The target was an anti-sigma factor antagonist from Mycobacteriales: MDLLAVEHEVRQDTVVVRAKGDVDSSTVEQLVVHLAAAMQLAATHPARLVVIDLQPVTFFGSAGLNAVLECHEQGMAAGTSVRLVADHGQLLAPIQVTELDRIFEIYPTLAGALRPGKPGEHDLEDVERPR

The starting antibody Fv, with each chain numbered sequentially, was: VH: EVQLVQSGAEVKKPGESLKISCKGSGYSFDDDDMGWVRQMPGKGLEWMGIIFPFISRTRYSPSFQGQVTISADKSITTAYLQWSSLKASDTAMYYCARFNYRYGPGAIDLWGQGTLVTVSS VL: DIVMTQTPLSSPVTLGQPASISCRSSQSVQDNNGNNALSWLQQRPGQPPRLLIYEASNRFSGVPDRFSGSGAGTDFTLKISRVEAEDVGVYYCMQSLQFPATFGGGTKVEIK

Here is the predicted structure of the unmutated complex.
């Protein structure tokens, strides 16, 4: 019985990796394996995008941060974008304290992370107001 | 037993160097962050900085940036606080503290016993 | 840095009577999910601090139920329903929403 469950699937030409449970030094290898598989799979799709859905995660420590950072660095080298879905303090606080939120593209919802055309959304008003 | 055990009290002179230690045991050292807290005599608590041992990153509170060095050796589950040149104003109690994100956006759930550093001529 | 202000500075209390400690932050310490990044610590004389309350109202393991925390956003309260001799010490609030974590100035609880 694992304290961490990880899976990945293709949605809309995007590879989505979903992690549930605690991401710590004893469990992180499961995430690393799925991230590596996701990066390979994303290279075969025109979006070239991996979304890491961390919403079901209950603990996300330094081991998890390192795994995601390495995935991001591999993506930069390969031309594959990496986006994170993270919405709660147990997940956001360690990212913010390390200043990795300046590197990662973080979305509050999976739907938001799956949208094309970031960072400027086409739904935003284009009306300019005085500065 | 889950604990943080610090090195013993130090009596030093201004200008001397010092490195004090904090050994974590009974938990996975790499999973949690380690910080250092200063308590000047008769005063409150001050956060000095934090180290993320697994990703080899350190971040300092602004008033301590450039004043101390925080480091860790994961192979012996030990964090360090280091001065290159002590001042009399460095006289204080120093605590290592485990910052744990299992408790919301973070709480300090484990403290070392403290290391008293006295700097006097 | 988020400034944490505690009142009172000193709280002399008769054994068995309640004590109440206030903590106010210079800005909200509530995260995007509504969780308050606010802890209460106790430092007994000659000892390191220890965690009493996390997320404003959750008692840490082993903390007696006479300790309770309440509040949200910028205003927080620690209550001791019936002060015992072992409760003598200094109590600190701490925010952990923003780096650096910052502490209140402390409230000394003592028996009068």
């Amino acid at each position: 019985m694992d304290l961490l469950a990880v899976e990945h699937e293709v949605r809309q030409d995007t590879v989505v990796v979903r992690a549930k449970g605690d991401v710590d030094s004893s469990t992180v290898e499961q995430l690393v394996v799925h991230l590596a598989a996701a990066m390979q799979l994303a290279a075969t799709h025109p979006a070239r995008l991996v979304v890491i859905d961390l919403q079901p995660v209950t603990f996300f420590g330094s081991a998890g941060l390192n795994a995601v950072l390495e995935c991001h660095e591999q993506g930069m080298a390969a031309g594959t974008s990496v986006r994170l879905v993270a919405d709660h303090g147990q997940l956001l606080a360690p990212i913010q304290v390390t200043e990795l939120d300046r590197i990662f593209e973080i979305y509050p919802t999976l739907a938001g992370a799956l949208r094309p055309g970031k960072p400027g959304e086409h739904d935003l008003e284009d009306v300019e107001r005085p500065r | 037993e889950v604990q943080l055990v610090q090195s013993g009290a130090e009596v030093k002179k201004p200008g001397e160097s010092l490195k004090i230690s904090c050994k974590g045991s009974g938990y996975s050292f790499d999973d949690d962050d380690m910080g250092w807290v200063r308590q000047m005599p008769g005063k409150g608590l001050e956060w000095m900085g934090i180290i993320f041992p697994f990703i080899s990153r350190t971040r300092y509170s602004p008033s301590f940036q450039g004043q101390v060095t925080i480091s860790a050796d994961k192979s012996i589950t030990t964090a360090y606080l280091q001065w290159s040149s002590l001042k009399a104003s460095d006289t204080a109690m120093y605590y290592c503290a485990r910052f744990n994100y299992r408790y919301g956006p973070g709480a300090i759930d484990l403290w070392g016993q403290g290391t008293l550093v006295t700097v006097s001529s | 840095d988020i400034v944490m202000t505690q009142t009172p500075l000193s709280s002399p209390v008769t054994l068995g009577q309640p004590a109440s400690i206030s903590c106010r932050s210079s800005q909200s310490v509530q995260d995007n999910n509504g969780n308050n990044a606010l802890s209460w610590l106790q430092q007994r004389p000659g000892q390191p601090p220890r965690l009493l309350i996390y997320e404003a109202s959750n008692r840490f393991s082993g903390v007696p139920d006479r300790f309770s925390g309440s509040g949200a956003g910028t205003d927080f309260t620690l209550k001791i329903s019936r002060v015992e001799a072992e409760d003598v010490g200094v109590y600190y609030c701490m925010q952990s929403l923003q780096f650096p974590a910052t502490f209140g100035g402390g409230t000394k609880v003592e028996i009068k």

All structures and outcomes here were predicted computationally, not measured in experiments.

## Mutant 1

Heavy-chain Y101F/P105L scored above the starting design and became the parent sequence. In CDR-H3, Phe101 kept the tyrosine's packing against target Ala93 and Pro94 and also reached Val97, while Leu105 replaced proline against target Gly89. Light-chain Asn33 lost its contact with target His88. Dropping the hydroxyl may have suited the nonpolar helix face, although neither substitution was tested alone.

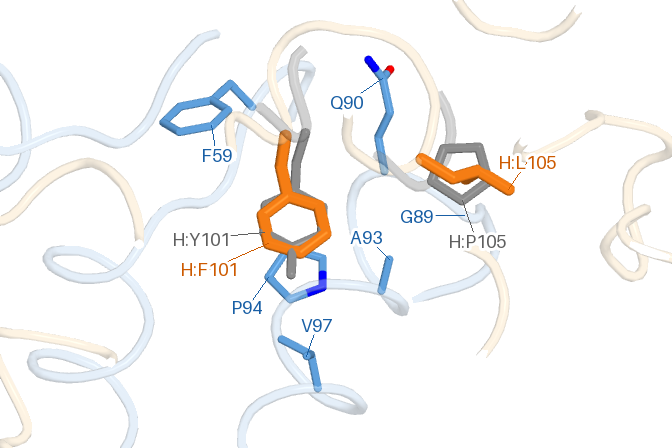
Heavy-chain Y101F/P105L near target Gly89, Ala93, Pro94 and Val97, with old side chains gray, new ones orange and target residues blue. Only one of the repeated predictions is pictured each time, with dashes for its possible hydrogen bonds; the text follows the consensus of the predictions, so the two can differ.

## Mutant 2

Heavy-chain D30T/D31L/R59Y with light-chain N33K was predicted to bind much more weakly. No reliable complex emerged. In the parent, heavy-chain Asp31 hydrogen-bonded to target Ser25, and heavy-chain Arg59 formed a salt bridge with target Glu99. Leucine and tyrosine could not reproduce those interactions, which may have contributed.

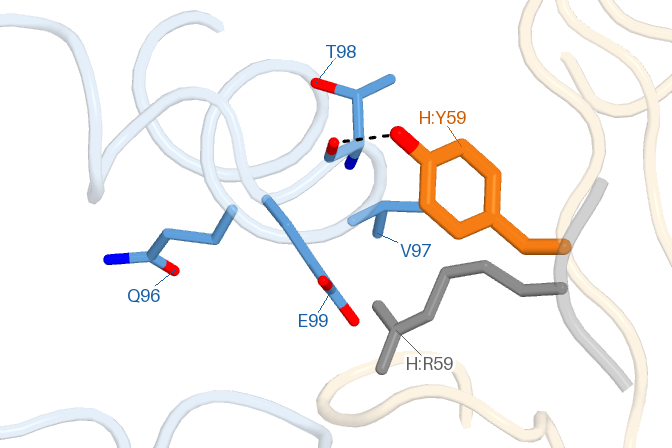
Heavy-chain R59Y beside target Val97, Thr98 and Glu99.

## Mutant 3

Heavy-chain D31I/F54H/R102G/L105I scored far below the parent sequence. Its placement was uncertain, but Ile31 lacked the carboxylate that had engaged target Ser25, and Gly102 had no side chain to lay against target Phe59.

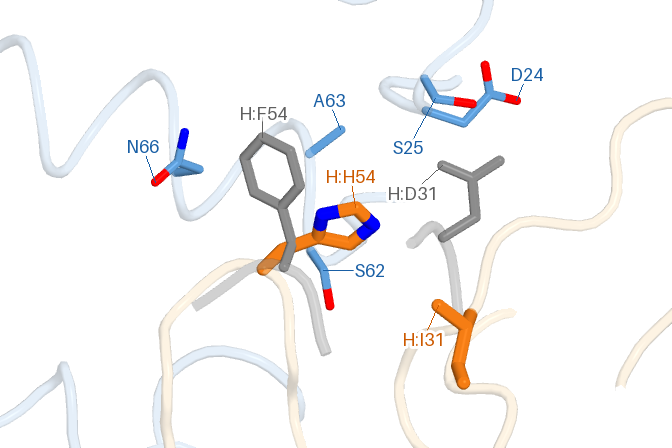
Heavy-chain D31I/F54H, overlaid on the parent's pose, near target Asp24, Ser25, Ser62 and Asn66.

## Mutant 4

A large drop in affinity was expected for heavy-chain D31F/F52Y/R102K/L105G. Without a dependable binding mode, the cause remained unclear. Plausible costs were the loss of Asp31's hydrogen bonds to target Ser25 and of Leu105's packing on target Gly89.

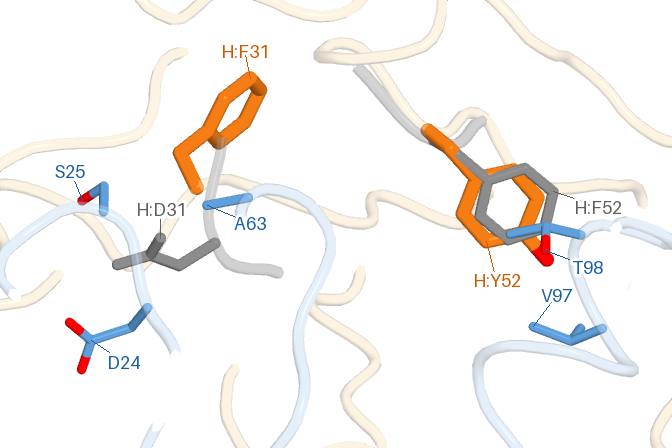
Heavy-chain D31F/F52Y, overlaid on the parent's pose, near target Asp24, Ser25, Val97 and Thr98.

## Mutant 5

Heavy-chain D30N/F52R/L105P scored far below the parent. In CDR-H2, Phe52 had rested on target Val97 and Thr98. Arginine instead hydrogen-bonded to target Ser62 and the Pro94 backbone, while heavy-chain Arg57 and Arg59 lost their bonds to the target backbone. The new contacts may not have repaid placing a charge on a largely nonpolar surface.

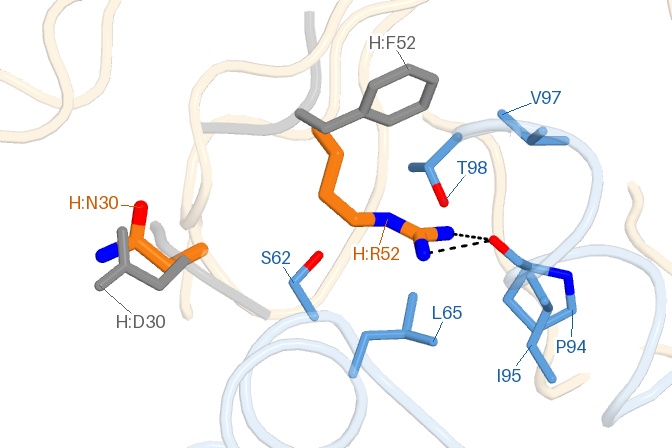
Heavy-chain D30N/F52R with target Ser62, Leu65, Pro94, Val97 and Thr98.

## Mutant 6

Heavy-chain D31E/R57N/F101L/L105I was expected to reduce affinity sharply. The complex could not be modelled with confidence. Glu31 kept the charge but lengthened the side chain, and the smaller Asn57 and Leu101 may have fallen short of target Thr98 and Val97, respectively.

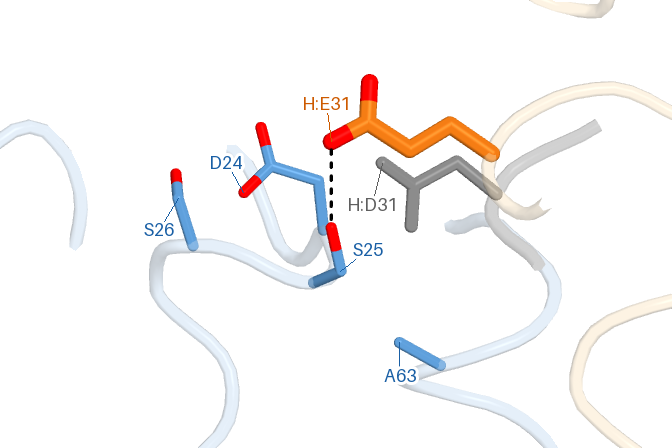
Heavy-chain D31E beside target Asp24, Ser25 and Ser26.

## Mutant 7

Weaker binding was predicted for heavy-chain F101Y with light-chain N33Q. The restored tyrosine gained contacts with target Phe59 and Gln90 but lost Val97, consistent with that nonpolar contact being useful. Light-chain Gln33 also traded a hydrogen bond to the target Asp87 backbone for packing on His88, so the effects could not be separated.

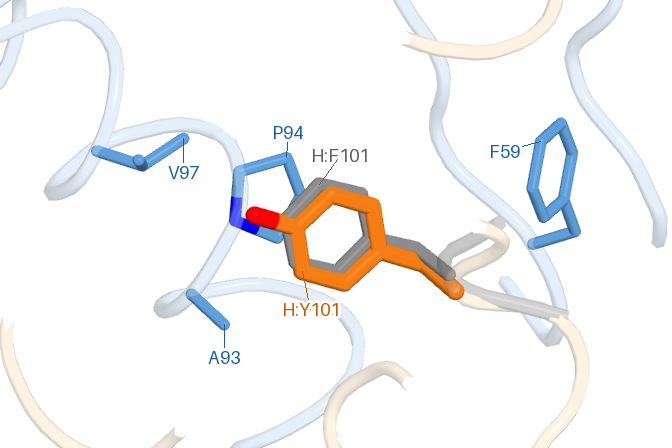
Heavy-chain F101Y among target Phe59, Ala93, Pro94 and Val97.

## Mutant 8

Heavy-chain F54N/R59F/F101M scored below the parent sequence. Phe54 had covered target Ser62, Ala63 and Asn66, whereas asparagine reached only Ser62, albeit with a hydrogen bond. Replacing Arg59 removed the salt bridge to target Glu99, and Met101 retained only target Pro94. Thinner packing and the lost charge pair probably both mattered.

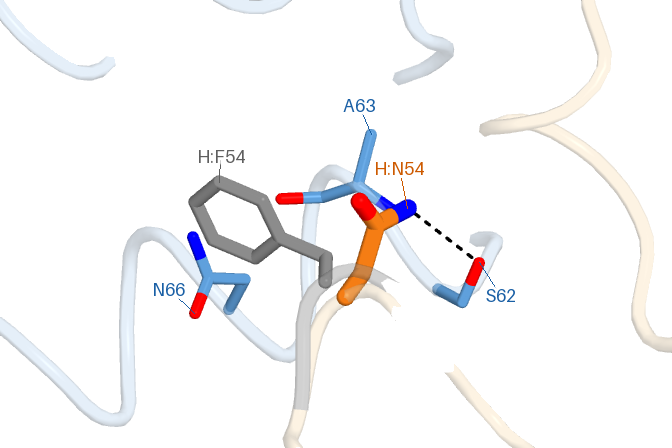
Heavy-chain F54N beside target Ser62, Ala63 and Asn66.

## Mutant 9

Heavy-chain D33G with light-chain N33Q/L97R was predicted to bind more tightly and was carried forward. Light-chain Gln33 kept the bond to the target Asp87 backbone, added another to Gly89 and lay against His88. Heavy-chain Gly33 gave up a hydrogen bond to target Ser62, and light-chain Arg97 only grazed target Gln96. Since N33Q had also appeared in mutant 7, any benefit from it may have depended on the accompanying changes.

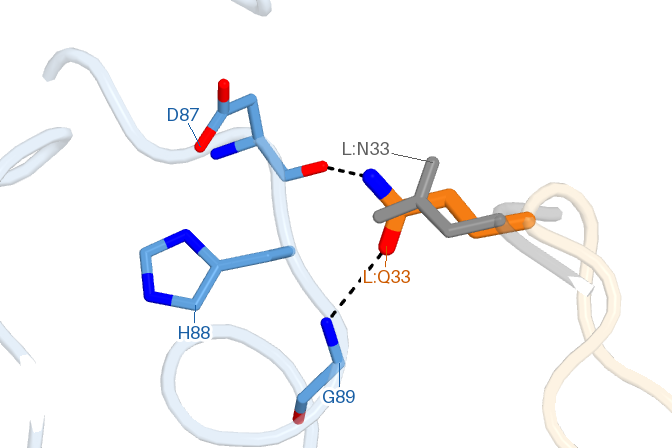
Light-chain N33Q beside target Asp87, His88 and Gly89.

## Mutant 10

Heavy-chain D31Y/I55H with light-chain D31Y scored far below the new parent. No convincing pose was found. Heavy-chain Ile55 had nestled against target Leu65, Asn66 and Thr98, where polar histidine may have fitted poorly, and the aspartate bonding to target Ser25 was again missing.

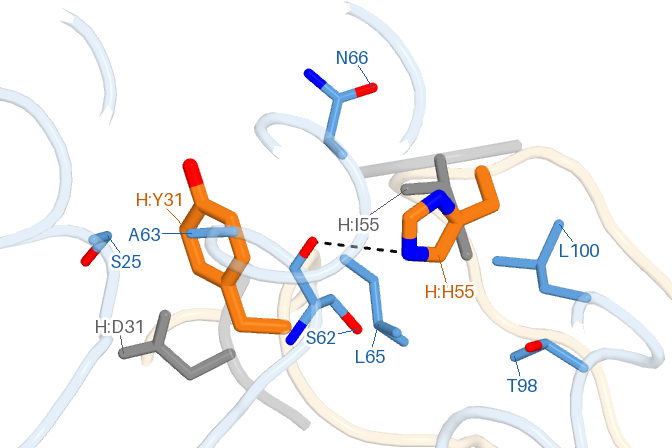
Heavy-chain D31Y/I55H near target Ser25, Leu65, Asn66 and Thr98.

## Mutant 11

Heavy-chain S28T/M34I/N100T/I108L was expected to enhance affinity and became the parent sequence. The contacts did not explain the gain. Thr28 lost serine's hydrogen bond to target Ser25, position 100 still only brushed target Phe59, and positions 34 and 108 made no lasting target contact. An indirect effect on loop shape was possible.

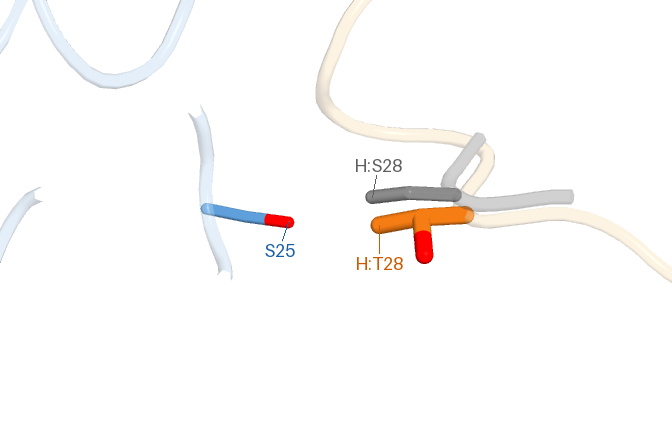
Heavy-chain S28T beside target Ser25.

## Mutant 12

Much weaker binding was predicted for heavy-chain D32F/F54T/R102F with light-chain Q33N. The antibody could not be placed reliably. In the parent, heavy-chain Arg102 now formed salt bridges with target Asp24 and Asp22, which phenylalanine could not make, and Thr54 offered less packing surface than the ring it replaced.

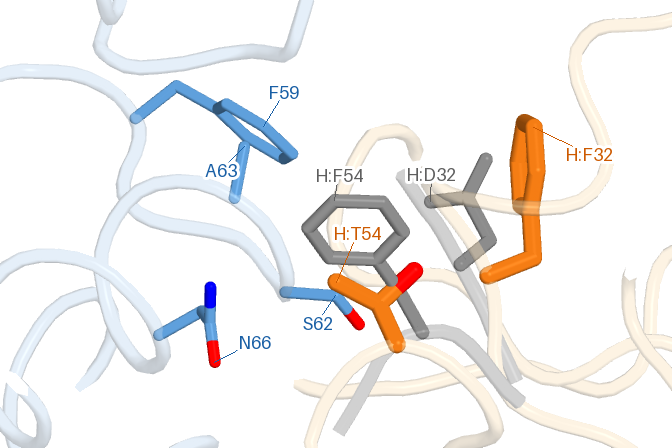
Heavy-chain D32F/F54T near target Phe59, Ser62, Ala63 and Asn66.

## Mutant 13

Heavy-chain F52Y/F54M/R102I with light-chain F99L scored far below the parent. The substituted heavy-chain positions kept their packing partners, and light-chain Leu99 settled against target Val97. The clearest loss was Arg102's pairing with target Asp22 and Asp24, suggesting that packing on target Phe59 was insufficient without the charge.

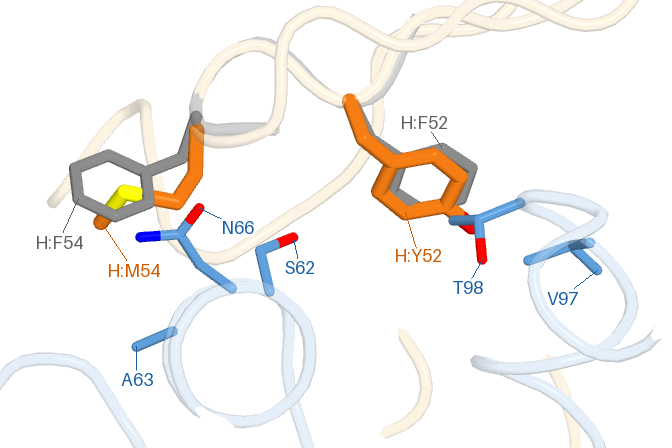
Heavy-chain F52Y/F54M with target Ser62, Asn66, Val97 and Thr98.

## Mutant 14

Heavy-chain D31H/R57W was expected to reduce affinity greatly. His31 removed a like-charge approach to target Asp24 but forfeited the hydrogen bonds to Ser25. Trp57 contacted target Thr98 and Glu99 instead of Leu100, while heavy-chain Phe52 and Phe54 lost some packing. Those losses apparently outweighed any electrostatic relief.

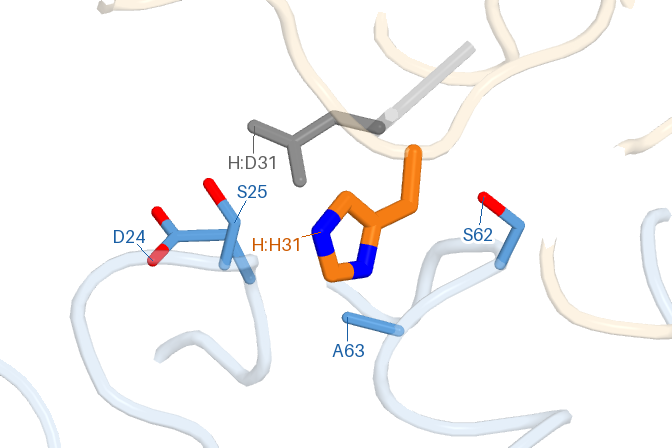
Heavy-chain D31H among target Asp24, Ser25, Ser62 and Ala63.

## Mutant 15

Heavy-chain D32Y with light-chain D31Y/R97Y scored below the parent. None of the tyrosines engaged the target firmly. Light-chain Asn32 gained hydrogen bonds to target Gly89 and Gln90, but heavy-chain Asp31 lost its backbone bond to target Ser62 and light-chain Gln33 left target His88, seemingly a poor exchange.

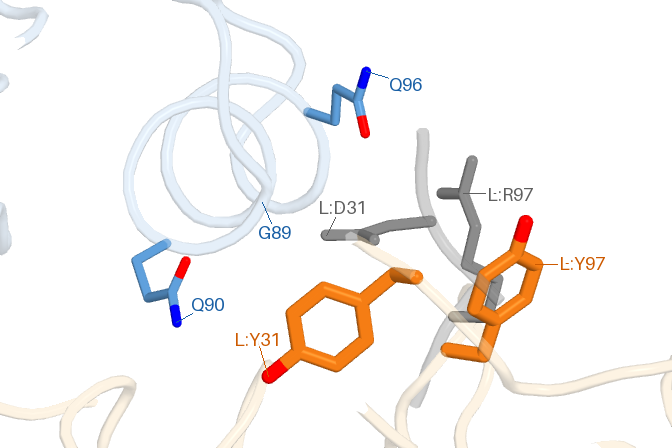
Light-chain D31Y/R97Y near target Gly89, Gln90 and Gln96.

## Mutant 16

Heavy-chain F29A/L105P with light-chain N32S was predicted to bind more weakly. The contacts gave no clear reason, since Pro105 still met target Gly89 and Ser32 remained peripheral. Heavy-chain Phe29 had made no stable target contact but may have supported CDR-H1 from within.

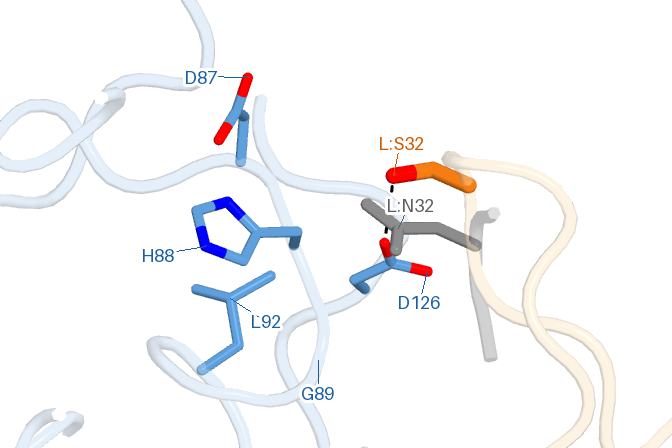
Light-chain N32S near target Asp87, Leu92 and Asp126.

## Mutant 17

Heavy-chain T28N/I34M/T100N scored below the parent sequence. Asn28 regained a hydrogen bond to target Ser25, but heavy-chain Asp31 lost its backbone bond to target Ser62. Because positions 34 and 100 had reverted, this fitted an indirect role for Ile34 or Thr100 without proving one.

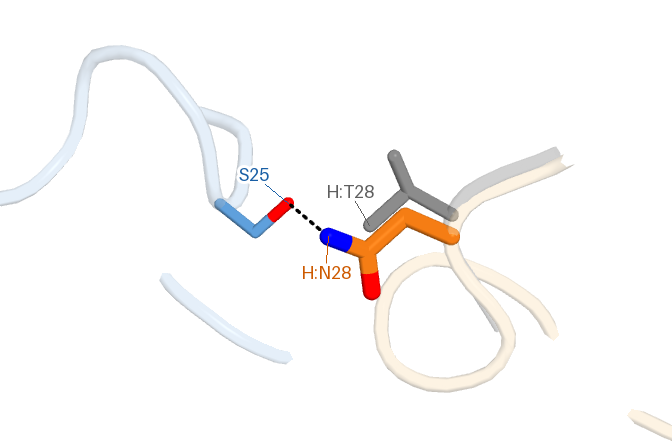
Heavy-chain T28N beside target Ser25.

## The final design

Mutant 11 was the best overall, scoring far above the start with a confidently predicted interface. It carried heavy-chain S28T/D33G/M34I/N100T/Y101F/P105L/I108L and light-chain N33Q/L97R.

Its sequence was: VH: EVQLVQSGAEVKKPGESLKISCKGSGYTFDDDGIGWVRQMPGKGLEWMGIIFPFISRTRYSPSFQGQVTISADKSITTAYLQWSSLKASDTAMYYCARFTFRYGLGALDLWGQGTLVTVSS VL: DIVMTQTPLSSPVTLGQPASISCRSSQSVQDNQGNNALSWLQQRPGQPPRLLIYEASNRFSGVPDRFSGSGAGTDFTLKISRVEAEDVGVYYCMQSRQFPATFGGGTKVEIK

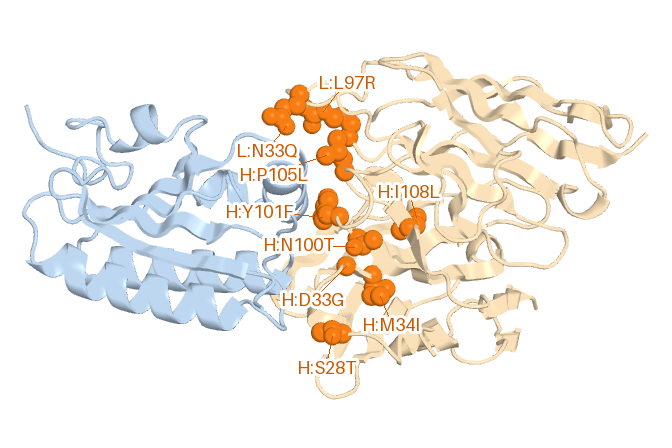
The final complex, with the target pale blue, the binder pale orange and side chains differing from the start as orange spheres.

The predictions favored a hydrophobic heavy-chain center against the target's helices: Phe52 and Phe101 around target Val97, Phe54 and Ile55 along target Ser62 to Asn66, and Leu105 on target Gly89. Around it, they favored heavy-chain Arg59 opposite target Glu99, heavy-chain Arg102 opposite target Asp22 and Asp24, and light-chain Gln33 against target His88. The short hydrogen-bond acceptor of heavy-chain Asp31 appeared to suit target Ser25 despite the neighboring negative charge, as every mutant replacing it scored far below its parent.

The predictions argued against removing that aspartate or those arginines, making the central phenylalanines smaller or more polar, and adding tyrosines at the rim. Because substitutions always came in groups, each single-position preference remained an inference.